# Designing a minibinder against 3-mercaptopyruvate sulfurtransferase, swap by swap

Target, 3-mercaptopyruvate sulfurtransferase (possibly one domain of it): MSPLKSTSWLSENIGKVKILDATWHMPNSNRNALKEFQEKHIEGSIFFDLDKNSNQKISLPHMLPELQDWEKIVSKLGINNNDHIIIYDNSDVLSASRCWFTFLYFGHDTSLVSVLDGGLKKWKLENRMLTKEKRVLKEANYKATVKNNLVVNLNQIEKNIKDKDFCLIDARGENRFKGLVDEPRKNLKKGNIKGSKNLPFSKIINSENNTFKKKEELEKVFLNHDINLNEKLAFSCGSGITACVLGLASTIINDKLPVIYDGSWAEYGLK

Starting binder, a 72-residue minibinder: SDDEIFKIVRSVSVEYLKEMFKDLVKEDLKDFDDVTEEEKRKRFIKIGKKLMKKYNLKTVEDLKEELLSPYV

Predicted starting complex, target first:
Amino acid sequence: MSPLKSTSWLSENIGKVKILDATWHMPNSNRNALKEFQEKHIEGSIFFDLDKNSNQKISLPHMLPELQDWEKIVSKLGINNNDHIIIYDNSDVLSASRCWFTFLYFGHDTSLVSVLDGGLKKWKLENRMLTKEKRVLKEANYKATVKNNLVVNLNQIEKNIKDKDFCLIDARGENRFKGLVDEPRKNLKKGNIKGSKNLPFSKIINSENNTFKKKEELEKVFLNHDINLNEKLAFSCGSGITACVLGLASTIINDKLPVIYDGSWAEYGLK
Amino acid sequence: SDDEIFKIVRSVSVEYLKEMFKDLVKEDLKDFDDVTEEEKRKRFIKIGKKLMKKYNLKTVEDLKEELLSPYV
Repeated sequence: MSPLKSTSWLSENIGKVKILDATWHMPNSNRNALKEFQEKHIEGSIFFDLDKNSNQKISLPHMLPELQDWEKIVSKLGINNNDHIIIYDNSDVLSASRCWFTFLYFGHDTSLVSVLDGGLKKWKLENRMLTKEKRVLKEANYKATVKNNLVVNLNQIEKNIKDKDFCLIDARGENRFKGLVDEPRKNLKKGNIKGSKNLPFSKIINSENNTFKKKEELEKVFLNHDINLNEKLAFSCGSGITACVLGLASTIINDKLPVIYDGSWAEYGLK
Repeated sequence: SDDEIFKIVRSVSVEYLKEMFKDLVKEDLKDFDDVTEEEKRKRFIKIGKKLMKKYNLKTVEDLKEELLSPYV
């Protein structure tokens, strides 16, 4: 598996891959991801609207779409099953990893989907080419399958509290995990899932350039947060986005596809 | 640094700051649109420092995580 590709690699392969800008900004920000994409992006990039491409039939935020909807979404992006996909973001929450996980969940070849290490931040720091040119898309005929073992649901989470079949790791900040601040979604309780561990997603990133820490450093970070790397791991957060950042980090460590609690605190913490 | 704190806090909407932190930031955000850009900078830095103290945020990166990832 090759979950990451470098900026150097992408610069040499632009014509050979499909590139997605999966930038997502939180509602409390002063930023607009689509407008940023339209003003400048990596040559050949296609905008991936993380909100619109989530499940539109469920009130929970950022839930995975249904299989038929995903096939339609990806087909409209002009992506075929044999395409090599490189995903980047310019997001404070590193939203590219959610897009990466979604492709894995729907059965895209694990060798043909990667996140750009350092995203747009590193690309800009290296003074690499950006454009505002729009790509003309040709609709494709994408076929997907669901890998159910990459997601745990609420029933499995509740059963795990007692049975301890996996170690649940919460990517939220420490104060949200500890219940010391209110959730921004008013319908949610403070706190965490009993027995879960906290590893804030920023701890596995090099903040200077937004690259992932290397395998050996990641192992130390997981161990320092009381995570047994020999256990089956699953990841949660507020709505399933930053959980995928930890999921990608775990793939760097163990070369296994990540397991995500898609509902996360937005589901479990409902009053 | 104060400049880093400023950049983080200004990137978050004033409405969010008012709703989430209420009395802690109420005075700092009073008549916010009517003050100079220099005064806005001072108030954003003061807000950031108050949040770091109240929520035991030891680094600027801790502040960034608390303010820039609350919905995820």

## The site and the starting interface

The target is an enzyme that moves sulfur between molecules. The binder covers a site built mostly from loops: one from Trp24 to Asn30, one from Arg172 through Arg185, and one around Gly238. The short helical stretch Phe201 to Lys203 adds a polar edge.

On the binder, residues 10 to 13 run along target Asn28 and Asn30, largely through backbone hydrogen bonds. Met20, on helix 2, packs on Asp182 and Pro184. Tyr55, on helix 4, packs on Val181. Helix 5 lies near Ser202 and Ser207, and the C-terminal tail, residues 69 to 72, tucks between the loops.

All the structures here are computed, and "better" or "worse" reflects how confidently a structure prediction model scores each variant's interface, not a laboratory measurement.

## The C-terminal tail and helix 2

The first variant is Val72Met, at the very end of the tail. It is predicted to bind far worse, so the starting design remains the parent sequence. Val72 packs on target Trp24, Val93, Ile241 and Thr242, and its backbone bonds to Arg176 and Gly238. With methionine, the model finds no placement it trusts. A likely reason is size: methionine is longer than valine and may not fit the same pocket.

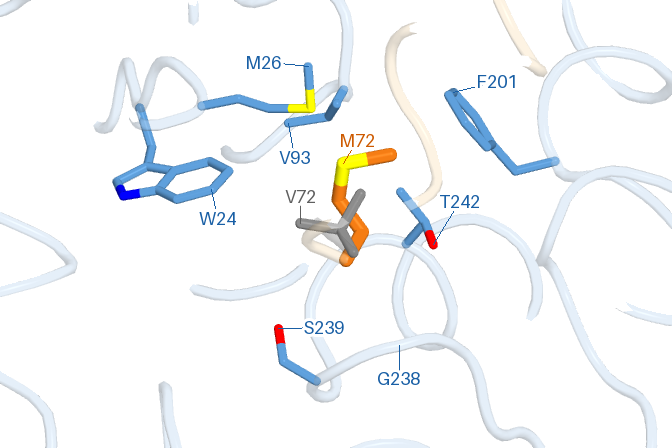
Close-up of Val72Met, old side chain gray, new one orange, and target residues blue, including Trp24, Met26, Val93 and Thr242. Throughout, dashed lines are the polar contacts of just the one model drawn; the description keeps to bonds found in a majority of the models.

Next comes Met20Lys + Leu24Val + Tyr55Asn, spanning helix 2, the loop after it and helix 4. This variant is a much poorer predicted binder, and the parent sequence stands. Met20 had packed on Asp182 and Pro184 and Tyr55 on Val181, while Leu24 had no steady contact. The binding pose is lost. Two greasy contacts are exchanged for polar side chains, which may be the trouble, but the swaps can't be separated.

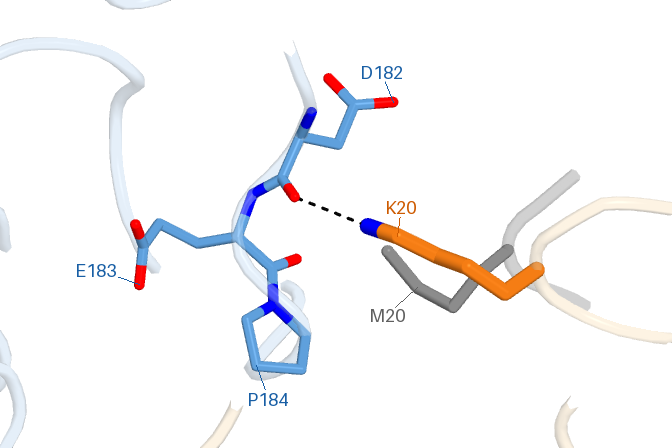
Close-up of Met20Lys with target residues Asp182, Glu183 and Pro184.

## The helix 1 edge, and helix 2 again

Ser11Asn sits on helix 1, beside target Asn30. It is predicted to be tolerated, ranking level with the parent sequence, and it is not carried forward. The backbone of residue 11 pairs with the backbone of Asn30 before and after, so the side chain probably matters little. Val12's packing on Asn28 and Val72's bond to Gly238 do drop out of the model.

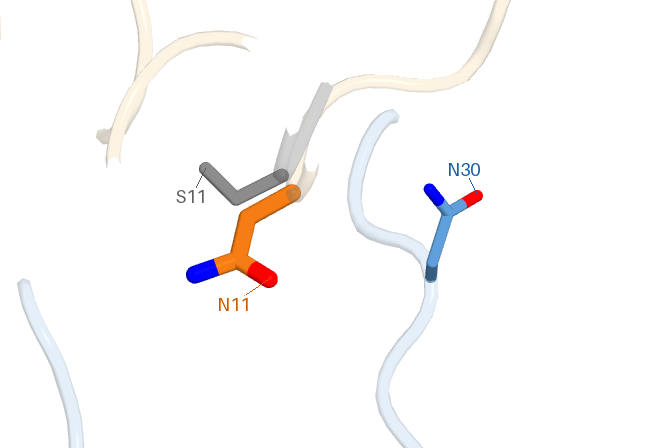
Close-up of Ser11Asn with target residue Asn30.

Met20Arg returns to helix 2. It ranks worse, and methionine stays. Arginine only grazes Val181 and Asp182, and the packing on Pro184 is gone. Although the target is acidic here, no salt bridge appears, so the added charge may not repay the lost greasy contact. Farther off, binder Asp62 also loses its salt bridge with target Lys203.

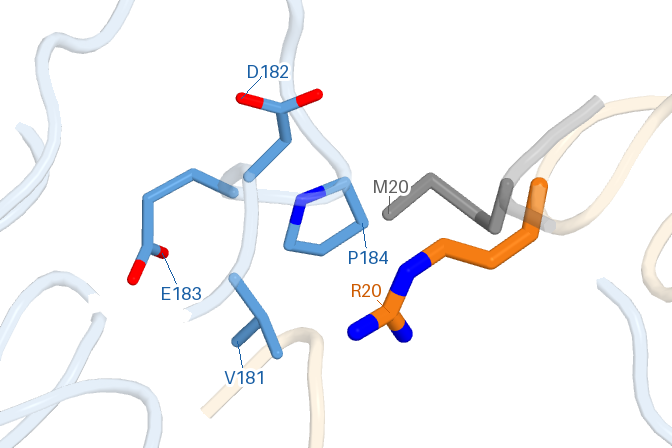
Close-up of Met20Arg with target residues Val181, Asp182, Glu183 and Pro184.

Val12Tyr + Leu57Tyr puts a tyrosine beside target Asn28 and another in the loop near Asn175. The pair is predicted to be severely damaging, and the parent sequence is kept. Val12 had packed on Asn28, while Leu57 had made only slight contact with Asn175. No trustworthy pose survives. Both new side chains are much bulkier, which may be the cause, though either could be to blame.

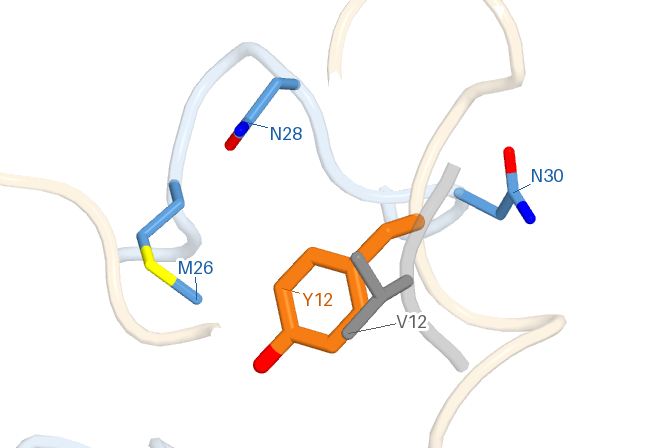
Close-up of Val12Tyr with target residues Met26, Asn28 and Asn30.

Ser13Thr + Tyr55His + Val72Ile touches three contact points at once. It is expected to be a far weaker binder, and none of its swaps is kept. Ser13 had paired backbone to backbone with Asn28, Tyr55 had packed on Val181, and Val72 had filled its pocket near Trp24. The model again fails to settle on a pose. Isoleucine, like methionine, is larger than valine, so crowding at 72 is a fair suspicion but not an isolated cause.

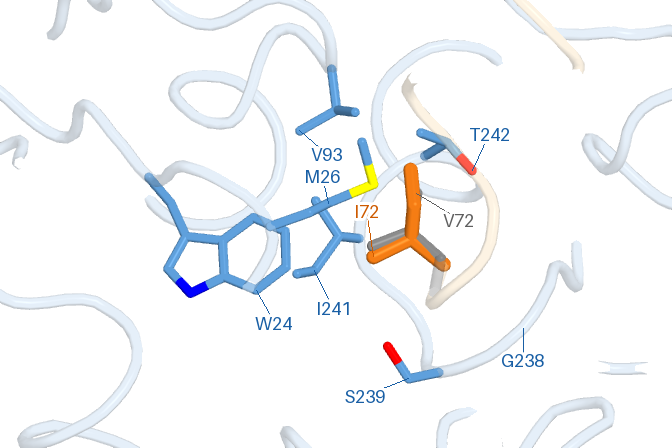
Close-up of Val72Ile with target residues including Trp24, Val93, Gly238 and Ile241.

## Helix 5

Leu67Phe lies on helix 5. It ranks far worse than the parent sequence, which is unchanged. Leu67's recorded contact is a backbone hydrogen bond to target Asn28, and with phenylalanine the whole pose becomes unreliable. The bulkier ring may push the helix out of place.

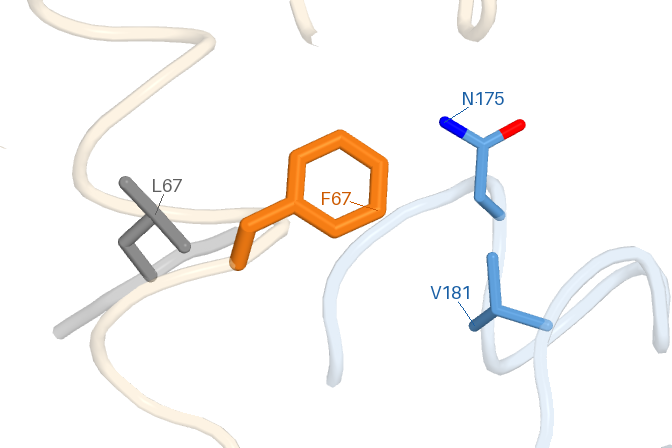
Close-up of Leu67Phe with target residues Asn175 and Val181.

Glu61Leu is on the same helix, facing target Ser207. It is a better predicted binder and becomes the new parent sequence. The contacts don't explain the gain: glutamate packed on Ser207, and leucine touches it only lightly. What can be inferred is that a negative charge isn't needed here.

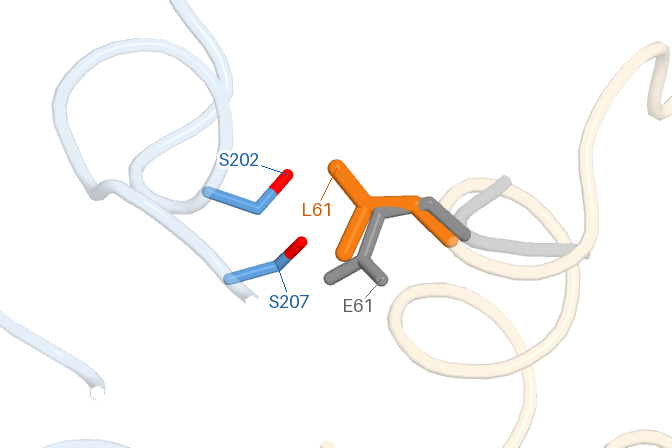
Close-up of Glu61Leu with target residues Ser202 and Ser207.

## Helix 2 and the loop near Asn175

Glu19Trp, on helix 2, is tested on that new parent sequence. It is predicted to bind worse, and glutamate stays. Glu19 had brushed target Lys186; tryptophan packs on it more fully, but Val12 loses its packing on Asn28. The larger local contact may not make up for that loss.

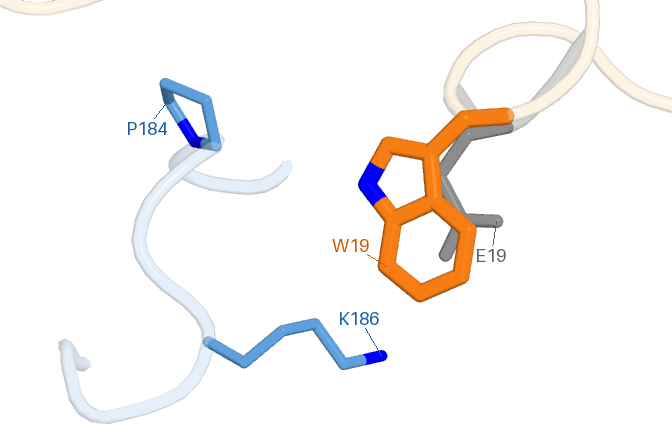
Close-up of Glu19Trp with target residues Pro184 and Lys186.

Leu57Phe is in the loop before helix 5. This variant is a poorer predicted binder and is set aside. Both side chains make the same faint contact with target Asn175, so the contacts leave the drop unexplained.

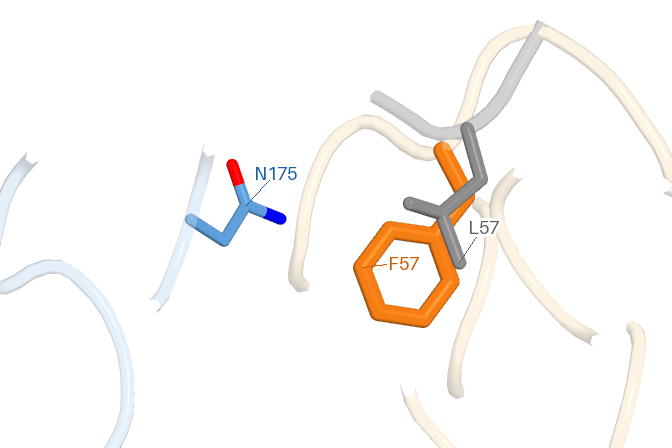
Close-up of Leu57Phe with target residue Asn175.

## Helix 2, helix 5 and the tail together

Glu19Trp + Glu65Thr + Pro70Ala combines swaps on helix 2, helix 5 and the tail. It ranks better, and all three are carried forward. Trp19 now packs on target Pro184 rather than Lys186. Thr65 keeps the hydrogen bond to Ser202 but gives up glutamate's packing on Gly173 and Phe201. Ala70 keeps its backbone bond to Arg176 and its packing on Pro184, losing Met26. Tryptophan alone ranked worse, so its value seems to depend on its company; which partner matters is unresolved.

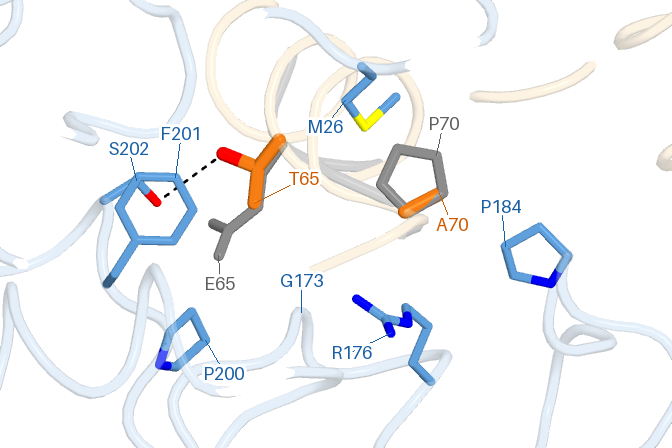
Close-up of Pro70Ala and Glu65Thr with target residues including Met26, Arg176, Pro184 and Ser202.

Met20Tyr + Phe21Tyr changes two neighbors on helix 2. The pair is predicted to be advantageous and becomes the parent sequence. Tyr20 still packs on Pro184, adds packing on Asp182, and its side chain hydrogen-bonds to the Asp182 backbone. Residue 21 has no steady target contact either way. Tyrosine plausibly suits position 20 by joining an aromatic ring to a polar group, though the two swaps were not tested apart.

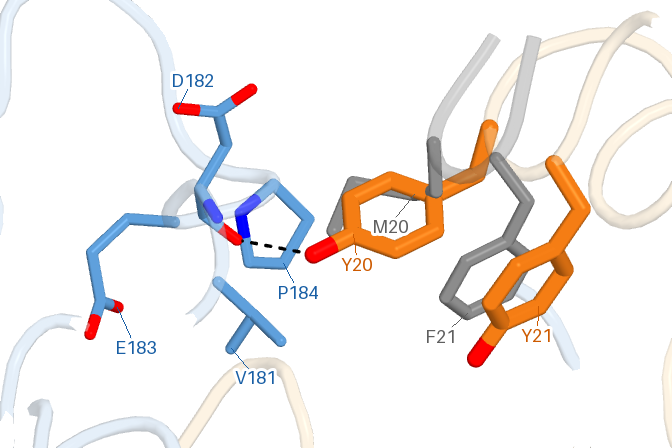
Close-up of Met20Tyr and Phe21Tyr with target residues Val181, Asp182, Glu183 and Pro184.

## The helix 1 edge revisited

Ser11Phe + Val12Gly + Val35Glu alters two residues along the Asn28 and Asn30 edge and one in a distant loop. It is predicted to bind far worse, and the parent sequence is retained. Ser11 and Val12 had both bonded to Asn30 through their backbones, with Val12 also packing on Asn28; Val35 had no steady contact. No dependable pose remains. Glycine removes a side chain and adds flexibility, which may contribute, but the blame is shared.

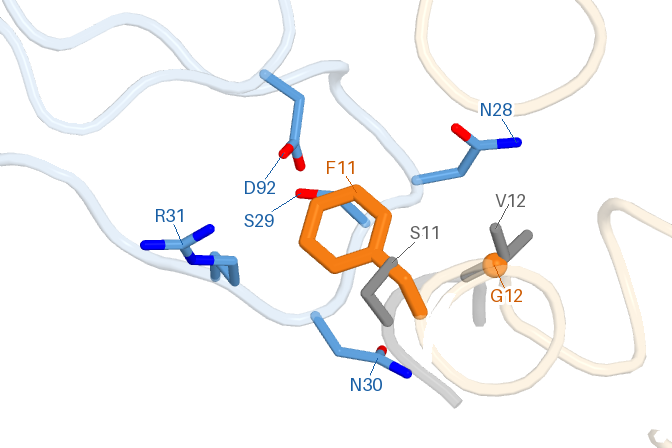
Close-up of Ser11Phe and Val12Gly with target residues Asn28, Ser29, Asn30, Arg31 and Asp92.

## Helix 4, the tail and helix 5

Tyr55Ser + Leu57His changes helix 4 and the loop beside it. This is a much weaker expected binder, and neither swap is kept. Ser55 keeps the backbone bond to target Asn175 but is too small to hold tyrosine's packing on Val181. His57 contacts Asn175 as faintly as leucine did. Elsewhere, binder Lys64 loses its salt bridge with Asp92, and Ala70 its packing on Pro184.

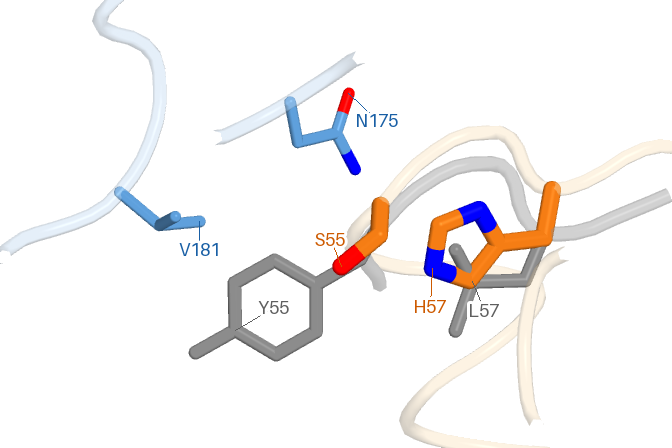
Close-up of Tyr55Ser and Leu57His with target residues Asn175 and Val181.

Tyr55Leu + Ala70Lys pairs helix 4 with the tail. It ranks worse, so tyrosine and alanine remain. Leu55 also keeps the backbone bond and loses Val181, while Lys70 holds both of alanine's contacts, to Arg176 and Pro184. The missing aromatic contact at 55 is a plausible reason, but not a proven one.

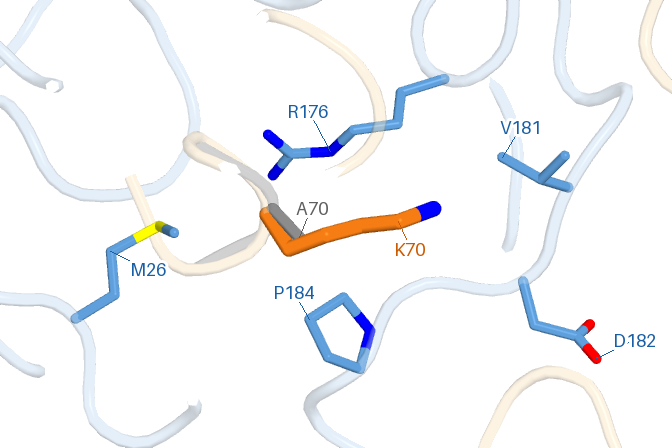
Close-up of Ala70Lys with target residues Met26, Arg176, Val181, Asp182 and Pro184.

Leu61Arg revisits helix 5. It is predicted to be neutral, level with the parent sequence, and leucine is kept. Both side chains pack on target Ser202. Arginine comes near Lys213, a like charge, without visible cost.

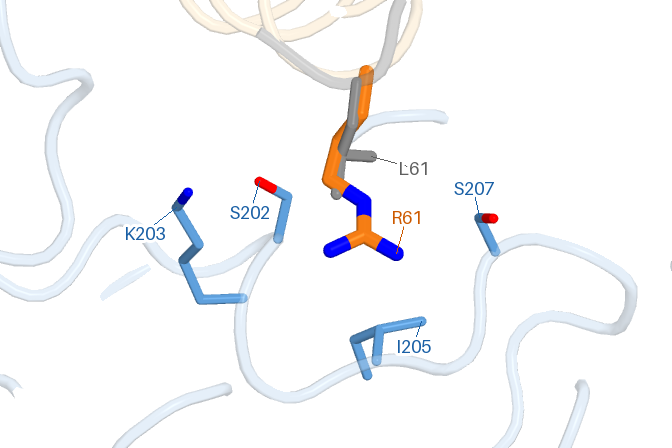
Close-up of Leu61Arg with target residues Ser202, Lys203, Ile205 and Ser207.

## The best design and what this target wants

The overall best carries Glu19Trp, Met20Tyr, Phe21Tyr, Glu61Leu, Glu65Thr and Pro70Ala, and is predicted to bind far better than the starting design: SDDEIFKIVRSVSVEYLKWYYKDLVKEDLKDFDDVTEEEKRKRFIKIGKKLMKKYNLKTVLDLKTELLSAYV

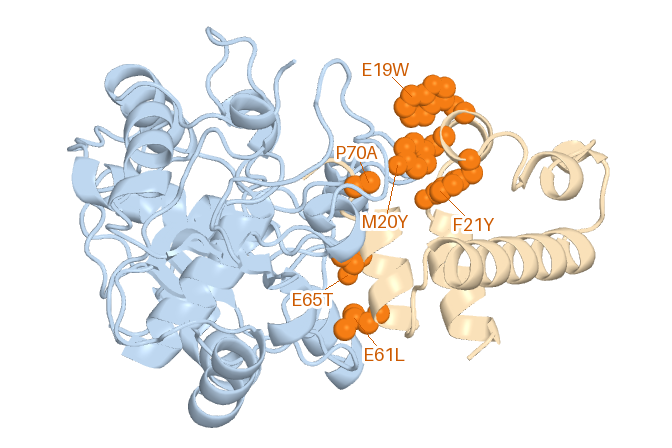
The whole final complex, target pale blue and binder pale orange, with side chains that differ from the start as orange spheres.

The predictions favor an aromatic surface against Pro184. Position 20 suits tyrosine, which also reaches the Asp182 backbone, whereas arginine ranks worse there. Tryptophan at 19 pays off only in company. Tyr55 appears worth keeping for Val181: every variant that replaces it ranks worse, though always alongside other swaps.

Positions 67 and 72 favor their original leucine and valine, and larger side chains are best avoided. Leucine also looks preferable at 57, where phenylalanine alone ranks worse. Along Asn28 and Asn30, the backbone does most of the work: asparagine is tolerated at 11, while changes at 12 and 13 appear only in failing combinations. Position 61 does not need an acid, and leucine and arginine serve about equally. Threonine at 65 and alanine at 70 are acceptable in the winning combination, but their separate contributions remain unknown.